# Fitting a minibinder to the loops and strands of a cupin barrel

The surface this binder covers consists of two long loops and several neighbouring strands of a Cupin 2 conserved barrel domain-containing protein from Actinomycetes.

Target sequence: MARMGYVIVDAKSVAAGHGPHPAASPYDRRISETLGITAFELYQVELPAHAETVTHDHTDDRNDDVYAIISGSGWVVVDDTPYPITPGQFISVDLEHRRHLRAGPDGLTFIAICAEQRT

Starting 68-residue minibinder: SEEAIERAVERRLREFEQQAEQVRRYPPDGMSEEEVREFLEELEEYARELILYILENGDARGFPLPPY

Folding the sequences together gives this model.
């Protein structure tokens, strides 16, 4: 069996709803797993209109997150305050602040990248 | 405070109810009707466990939460 040394995958070929939690968003495609990446997690998240991700913070796991907005529109909600977001923006939120993303009327697609902070 | 815990629980209930409605209305591509029902059962179980955890511990620290 030939060893190629690289992986190219279409996001639509990675089934949604099979993240690491039973109640992980049904719209999460865990791209990092399919790519064989272990240093960080990478999801493509495709929220339909008005859908929201689960509100949480990262004080317990100390994950650094980046949300890269790909298409659609919506809000990142930080400590219950909504901030509008559009494609091309990158967002991070400090560990102690509760956050979630909310899709606008046309939906929201973003990439979520997360890894434990270095000490 | 007990009031802050109650607000956190109410918020979680609303979020989970909204998520369930979103999945019923907009199931992900390729998810069968049976798979949707299974997901909604898992979501309800997870939501119940998280709410009970918050009620017992005062917050969600230590409970499995989304990685992002």
């Amino acid at each position: 069996m030939a060893r190629m040394g690289y992986v190219i995958v279409d996001a639509k070929s990675v089934a949604a709803g099979h993240g690491p939690h039973p109640a992980a968003s049904p719209y999460d495609r865990r791209i990092s797993e399919t790519l064989g990446i272990t240093a960080f997690e990478l999801y493509q998240v495709e929220l339909p209109a008005h859908a929201e991700t689960v509100t949480h913070d990262h004080t317990d796991d100390r994950n650094d997150d980046v949300y890269a907005i790909i298409s659609g529109s919506g809000w990142v909600v930080v400590d219950d305050t909504p901030y509008p977001i559009t494609p091309g923006q990158f967002i991070s939120v400090d560990l102690e602040h509760r956050r979630h993303l909310r899709a606008g009327p046309d939906g929201l697609t973003f990439i979520a990248i997360c890894a434990e902070q270095r000490t | 405070s007990e009031e802050a815990i109650e607000r956190a629980v109410e918020r979680r209930l609303r979020e989970f109810e909204q998520q369930a409605e979103q999945v019923r209305r907009y199931p992900p591509d390729g998810m069968s009707e049976e798979e949707v029902r299974e997901f909604l059962e898992e979501l309800e179980e997870y939501a119940r466990e998280l709410i009970l955890y918050i009620l017992e511990n005062g917050d969600a620290r230590g409970f499995p939460l989304p990685p992002y």

All structures and binding changes here come from computational prediction, not measurement.

## The binder's C-terminus and the barrel strands

The first design combines Phe39→Tyr and Tyr68→Ile. Phe39, in helix 2, rests on target Pro26. The terminal Tyr68 lies against target Tyr43, Val45, Phe110 and Ala112 and hydrogen-bonds to Asp28, His56 and Tyr67.

The predicted consequence is strengthened binding, so this becomes the template, the design on which further replacements are made. Tyr39 stays on Pro26, while Ile68 meets target His56. The binder shifts, and its Gln18 and Gln19 reach target Thr55 and Ser25. That repositioning may be the benefit, though neither replacement can be credited alone.

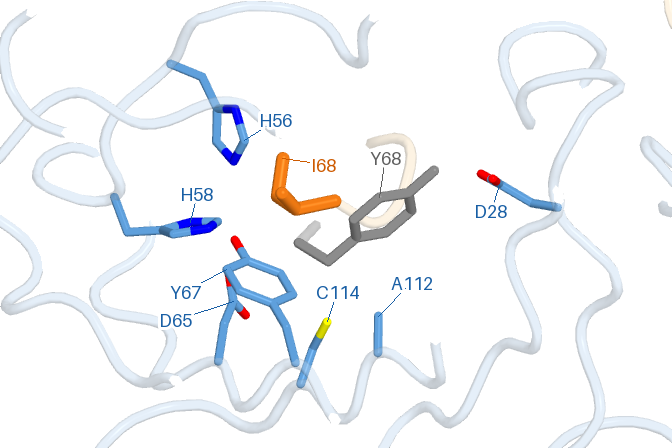
Tyr68→Ile, with the old side chain gray, the new one orange, and target residues including Asp28, His56 and Tyr67 blue. Only one of the repeated predictions is pictured each time, with dashes for its possible hydrogen bonds; some don't hold up in repeat predictions, and the text doesn't count them.

## Helix 1 along the target loops

Next come Arg12→Tyr and Val23→Phe. Arg12 forms a salt bridge with target Asp60, and Val23 sits against target Pro26. Predicted affinity falls far below the template's. The model finds no reliable placement, so contacts cannot explain the drop. Losing a charge pair and crowding the proline are both possibilities.

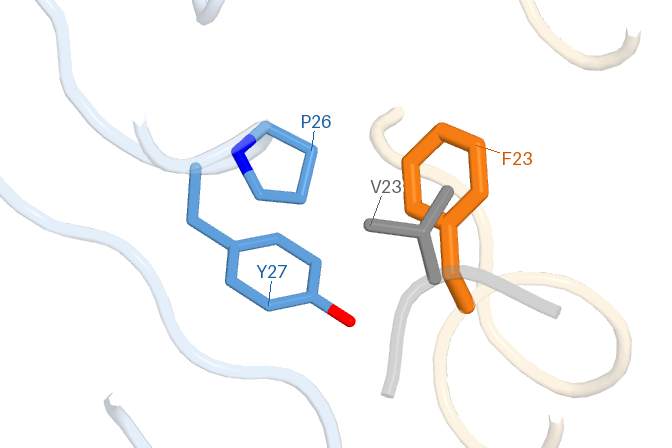
Val23→Phe beside target Pro26 and Tyr27.

Glu15→Arg and Gln18→Asn change the middle of the helix, where Glu15 touches target Val54 and Gln18 hydrogen-bonds to the backbone of target Thr55. Modelled engagement of the target wanes sharply, again without a dependable pose. The charge reversal or the shorter reach of asparagine could be responsible.

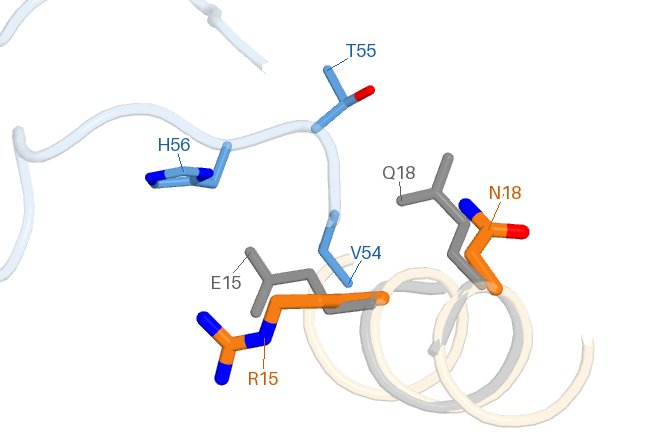
Glu15→Arg and Gln18→Asn, overlaid on the earlier pose, near target Val54, Thr55 and His56.

## The acidic patch and the binder's tail

Arg11→Lys is paired with Pro66→Phe. Arg11 forms salt bridges with target Asp57 and Asp60 and bonds to the Asp57 backbone, while Pro66 in the tail leans on target His21.

Binding is computed to be tighter, and both replacements enter the template. Lys11 keeps both salt bridges and hydrogen-bonds to target Thr59, whereas Phe66 only grazes target Ala23, Ser25 and Val54. Binder Ala8, Arg12 and Glu15 gain contacts with target Asp60, Asp61 and His56, suggesting that helix 1 sits better along this acidic loop.

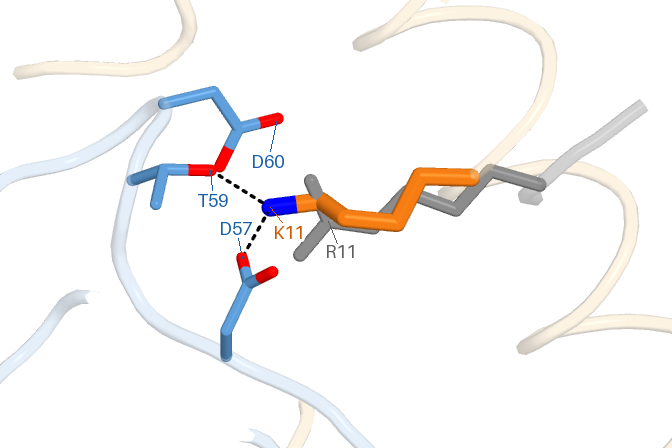
Arg11→Lys with target Asp57, Thr59 and Asp60.

Ala60→Asn is made alone. The alanine touches target Asp60 and Asp61 and shares a backbone hydrogen bond with Asp60. The replacement strengthens predicted binding and is carried forward.

Asn60 has no lasting target contact, and the recently gained contacts with Thr59, Asp60 and Asp61 disappear. However, binder Val23 now meets target Tyr27, Phe66 settles on Val54, and Ile68 reaches Phe110. The benefit is probably indirect: releasing this part of the tail may let nonpolar side chains seat better elsewhere.

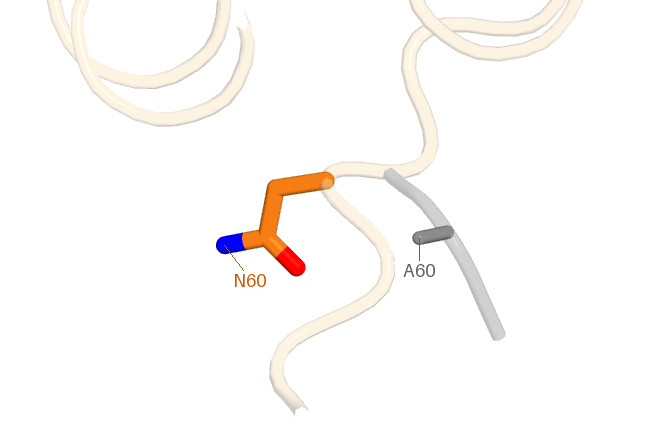
Ala60→Asn, with the old binder overlaid on the new pose and no target residue near enough to draw.

## Both helices, the tail and the proline-rich loop

Leu43→Arg and Phe66→Asp put charges at two nonpolar positions. Leu43 contacts target Ala23, and Phe66 now covers target Ser25 and Val54. Predicted affinity diminishes relative to the template.

In a shifted pose, Arg43 bonds to the target backbone at Gly19 and His21, and Asp66 contacts target Pro20 and pairs with Arg30. Binder Tyr39 loses Ala23, and Ile68 loses Phe110. The new polar contacts apparently fail to repay the lost packing.

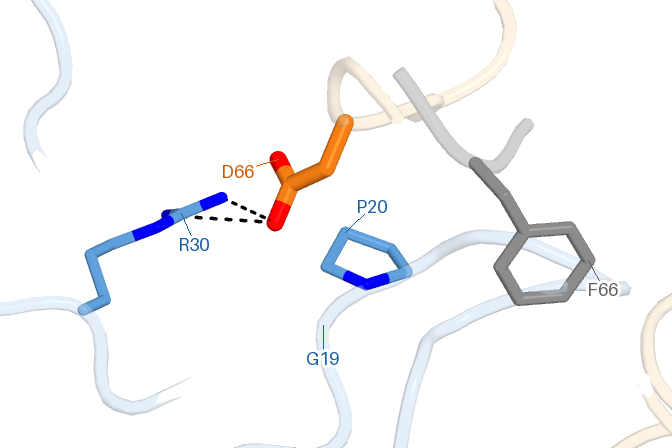
Phe66→Asp near target Gly19, Pro20 and Arg30, with the old binder overlaid on the new pose.

Another design joins Tyr39→Leu with Ile68→Tyr. In the template, Tyr39 touches target Ala23 and Pro26 and hydrogen-bonds to the Ala23 backbone. Ile68 nestles among target Tyr43, Val45, Phe110 and Ala112. Engagement is predicted to wane greatly.

Tyr68 recovers its original hydrogen bonds and packs broadly, but Leu39 holds only Pro26, and binder Lys11 loses its salt bridge to target Asp60. Leucine lacks both ring and hydroxyl, which may matter more than the added terminal contacts.

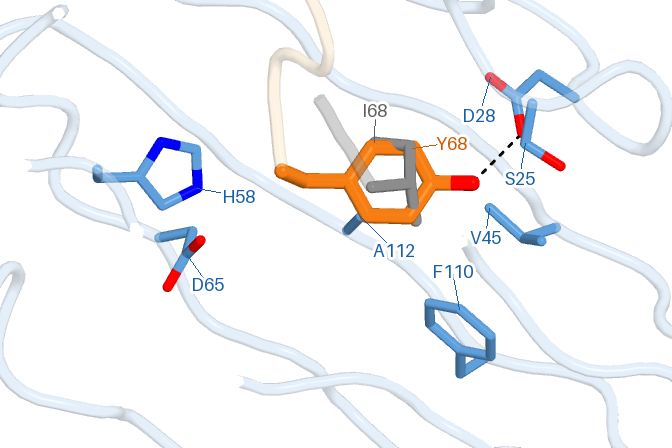
Ile68→Tyr among target residues including Asp28, Val45, Phe110 and Ala112.

Glu15→Asn comes with Gly62→Lys. Glu15 lies on target Val54, while Gly62 has no stable partner. The model computes weaker binding. Asn15 still touches Val54, Lys62 just brushes target Asp61, and binder Phe66 slips off target Ser25. These small changes leave the cause unclear, though losing glycine's flexibility could affect the tail.

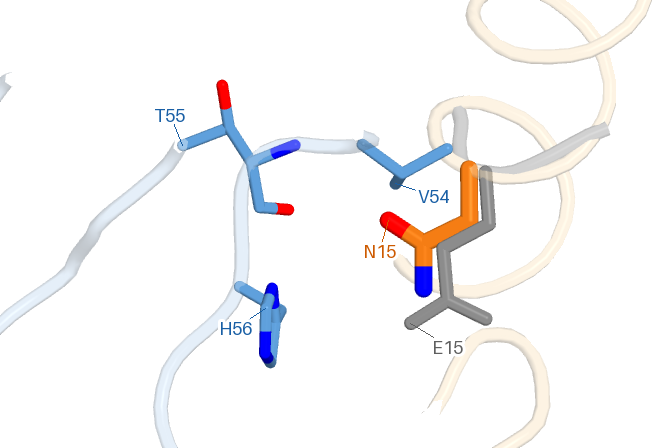
Glu15→Asn beside target Val54, Thr55 and His56.

Gln19→Asn and Phe66→Arg alter two residues that both contact target Ser25 and Val54, with Gln19 hydrogen-bonding to the serine. The expected consequence is greatly weakened binding. Asn19 makes only glancing contact, Arg66 finds no steady partner, and binder Tyr39 loses its bond to Ala23. The shorter amide probably cannot span the gap, and arginine seems a poor match for the valine's surface.

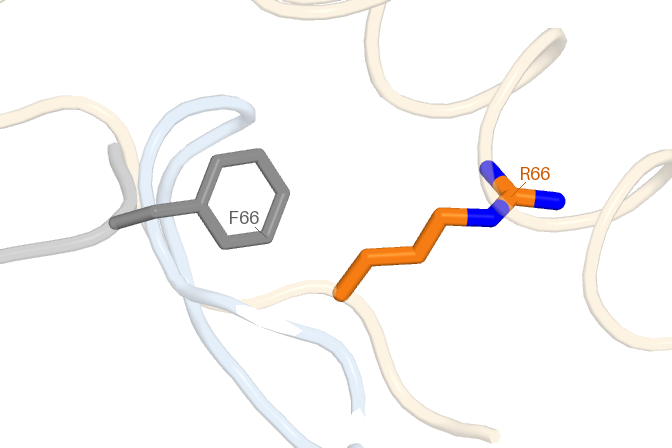
Phe66→Arg, with the old binder overlaid on the new pose and no target residue within drawing range.

Glu44→Asp and Phe66→Trp change a helix 2 residue without steady target contact and the ring over target Ser25 and Val54. Predicted affinity drops below the template's. Trp66 keeps Val54 but trades Ser25 for Pro22, while binder Gln19 loses its Ser25 bond and Leu43 leaves Ala23. The larger ring may disturb its neighbours, although aspartate's lower helix propensity could also contribute.

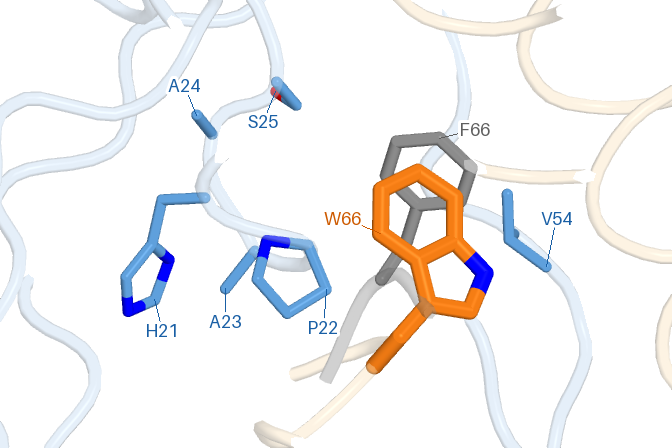
Phe66→Trp with target His21 through Ser25 and Val54.

Glu15→Tyr and Met31→Phe introduce rings where the old residues touch target Val54 and Pro26, respectively. Modelled engagement falls steeply. Both contacts survive, and Tyr15 adds target His56, but binder Gln19 and Tyr39 lose their hydrogen bonds and Val23 leaves target Tyr27. The extra bulk may pry neighbouring contacts apart.

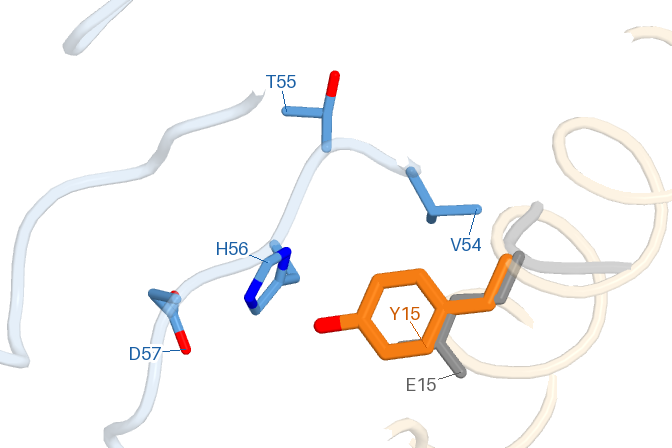
Glu15→Tyr alongside target Val54 through Asp57.

Tyr39→Leu is next combined with Phe66→Met, replacing the ring on target Ala23 and Pro26 and the ring on Ser25 and Val54. Computed binding is far weaker. Leu39 touches target Gly17 and Pro26 but not Ala23, Met66 makes no lasting contact, and binder Met31 leaves Pro26. Hydrophobicity alone seems insufficient for at least one of these positions.

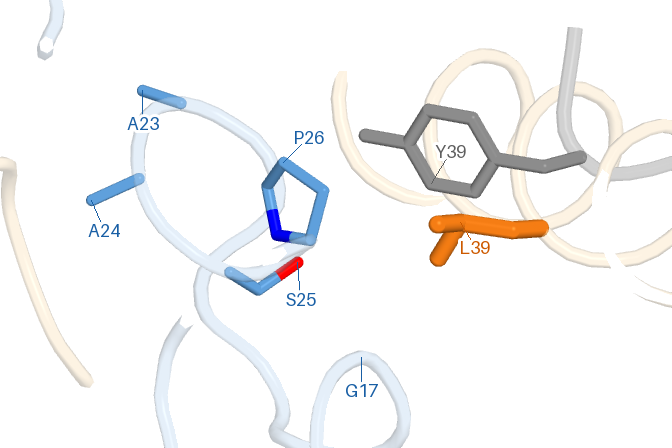
Tyr39→Leu near target Gly17 and Ala23 through Pro26.

Leu43→Trp enlarges the side chain on target Ala23, while Phe66→Ser shrinks the one on target Ser25 and Val54. Together they weaken predicted binding severely. The binder moves, Trp43 merely skims target His21 and Pro22, and Ser66 hydrogen-bonds to target Asp61. As in the design with arginine at 43, binder Tyr39 loses Ala23, suggesting limited room for a larger neighbour.

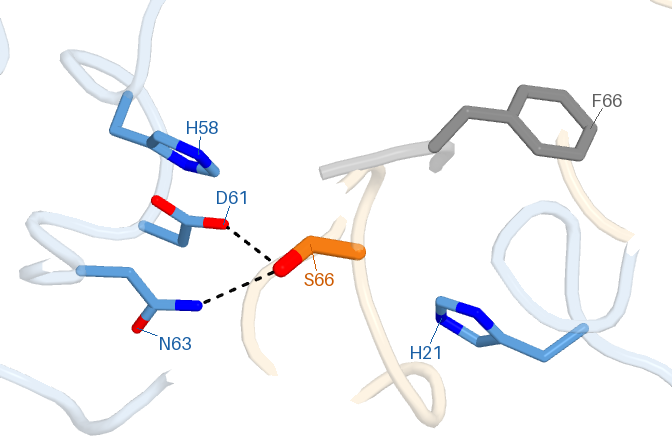
Phe66→Ser near target His21, His58, Asp61 and Asn63, with the old binder overlaid on the new pose.

Tyr39→Leu and Tyr46→Leu replace two helix 2 rings. Tyr39 covers target Ala23 and Pro26, and Tyr46 spans target His21, Pro22 and Ala23. Expected affinity is much lower than the template's. The pose shifts, leaving Leu39 with only Pro26 and Leu46 with only Pro22. Flat aromatic rings pack well against prolines and probably cover this loop more fully than leucines can.

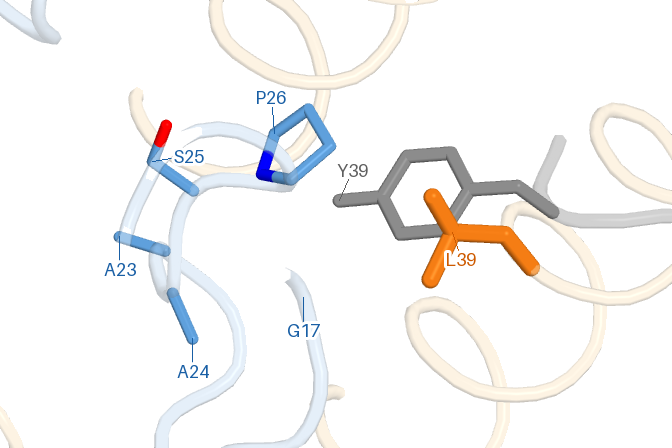
Tyr39→Leu with target Gly17, Ala23, Ala24, Ser25 and Pro26.

## The loop between the binder's helices

Pro27→Ser accompanies Phe66→Tyr. Pro27 lightly touches target Pro48, and Phe66 rests on target Ser25 and Val54. Predicted engagement wanes markedly. Ser27 still grazes Pro48, but Tyr66 moves to target His21, and binder Tyr39 loses its hydrogen bond. The added hydroxyl may not suit the ring's former site, or removing proline may loosen the binder's loop.

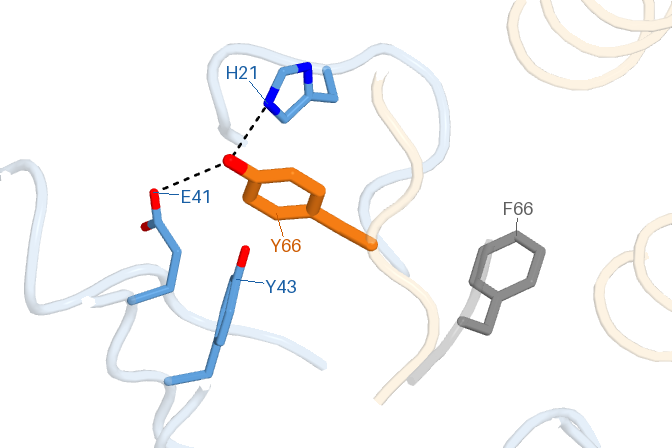
Phe66→Tyr near target His21, Glu41 and Tyr43, with the old binder overlaid on the new pose.

Tyr26→Asn and Tyr46→Asn exchange rings for small amides. Tyr26 lies against target Pro48, His50 and Ala51 and makes a backbone hydrogen bond to Tyr27. Tyr46 covers target His21 through Ala23. Much weaker binding is computed.

The binder shifts, and Asn26 has no steady contact. Asn46 bonds to the target backbone at Gly19 and His21 but, like leucine there, misses Ala23. Binder Gln18, Gln19 and Gln22 each lose a hydrogen bond, so one or both rings probably help hold the binder in register.

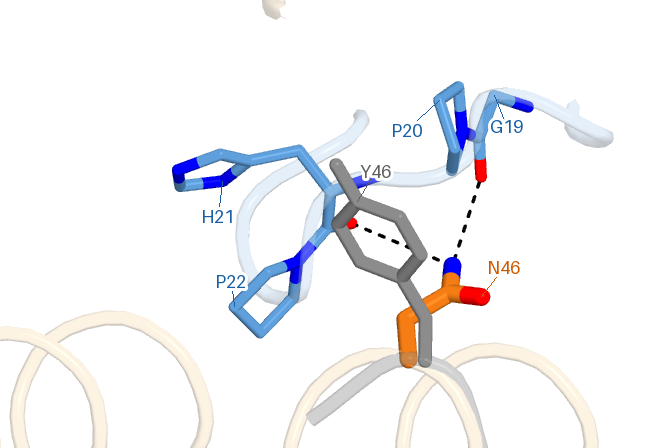
Tyr46→Asn beside target Gly19 through Pro22, with the old binder overlaid on the new pose.

## The whole interface

The best design is the template carrying Arg11→Lys, Phe39→Tyr, Ala60→Asn, Pro66→Phe and Tyr68→Ile, which is predicted to bind far better than the start.

Final sequence: SEEAIERAVEKRLREFEQQAEQVRRYPPDGMSEEEVREYLEELEEYARELILYILENGDNRGFPLFPI

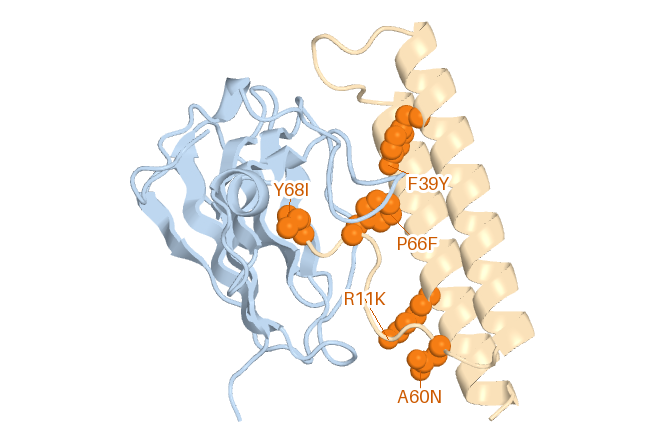
The final complex, with the target pale blue, the binder pale orange and side chains that differ from the start as orange spheres.

Only Ala60→Asn is tested alone, so the other preferences are inferred from pairs. Along the target's proline-rich loop, the predictions favor tyrosines at binder positions 39 and 46, supported by the modest nonpolar side chains of Val23, Met31 and Leu43, with Tyr26 bridging to the second target loop. On helix 1, they favor a positive Lys11 facing target Asp60, glutamate at 15, and glutamines at 18 and 19 that can reach target Thr55 and Ser25. In the tail, they favor asparagine at 60, phenylalanine at 66 over target Ser25 and Val54, and isoleucine at 68 against the barrel's hydrophobic strands.

They argue against trimming the interface tyrosines, shortening those glutamines, adding bulk where smaller residues already fit, and trading nonpolar packing for new polar contacts that displace the binder.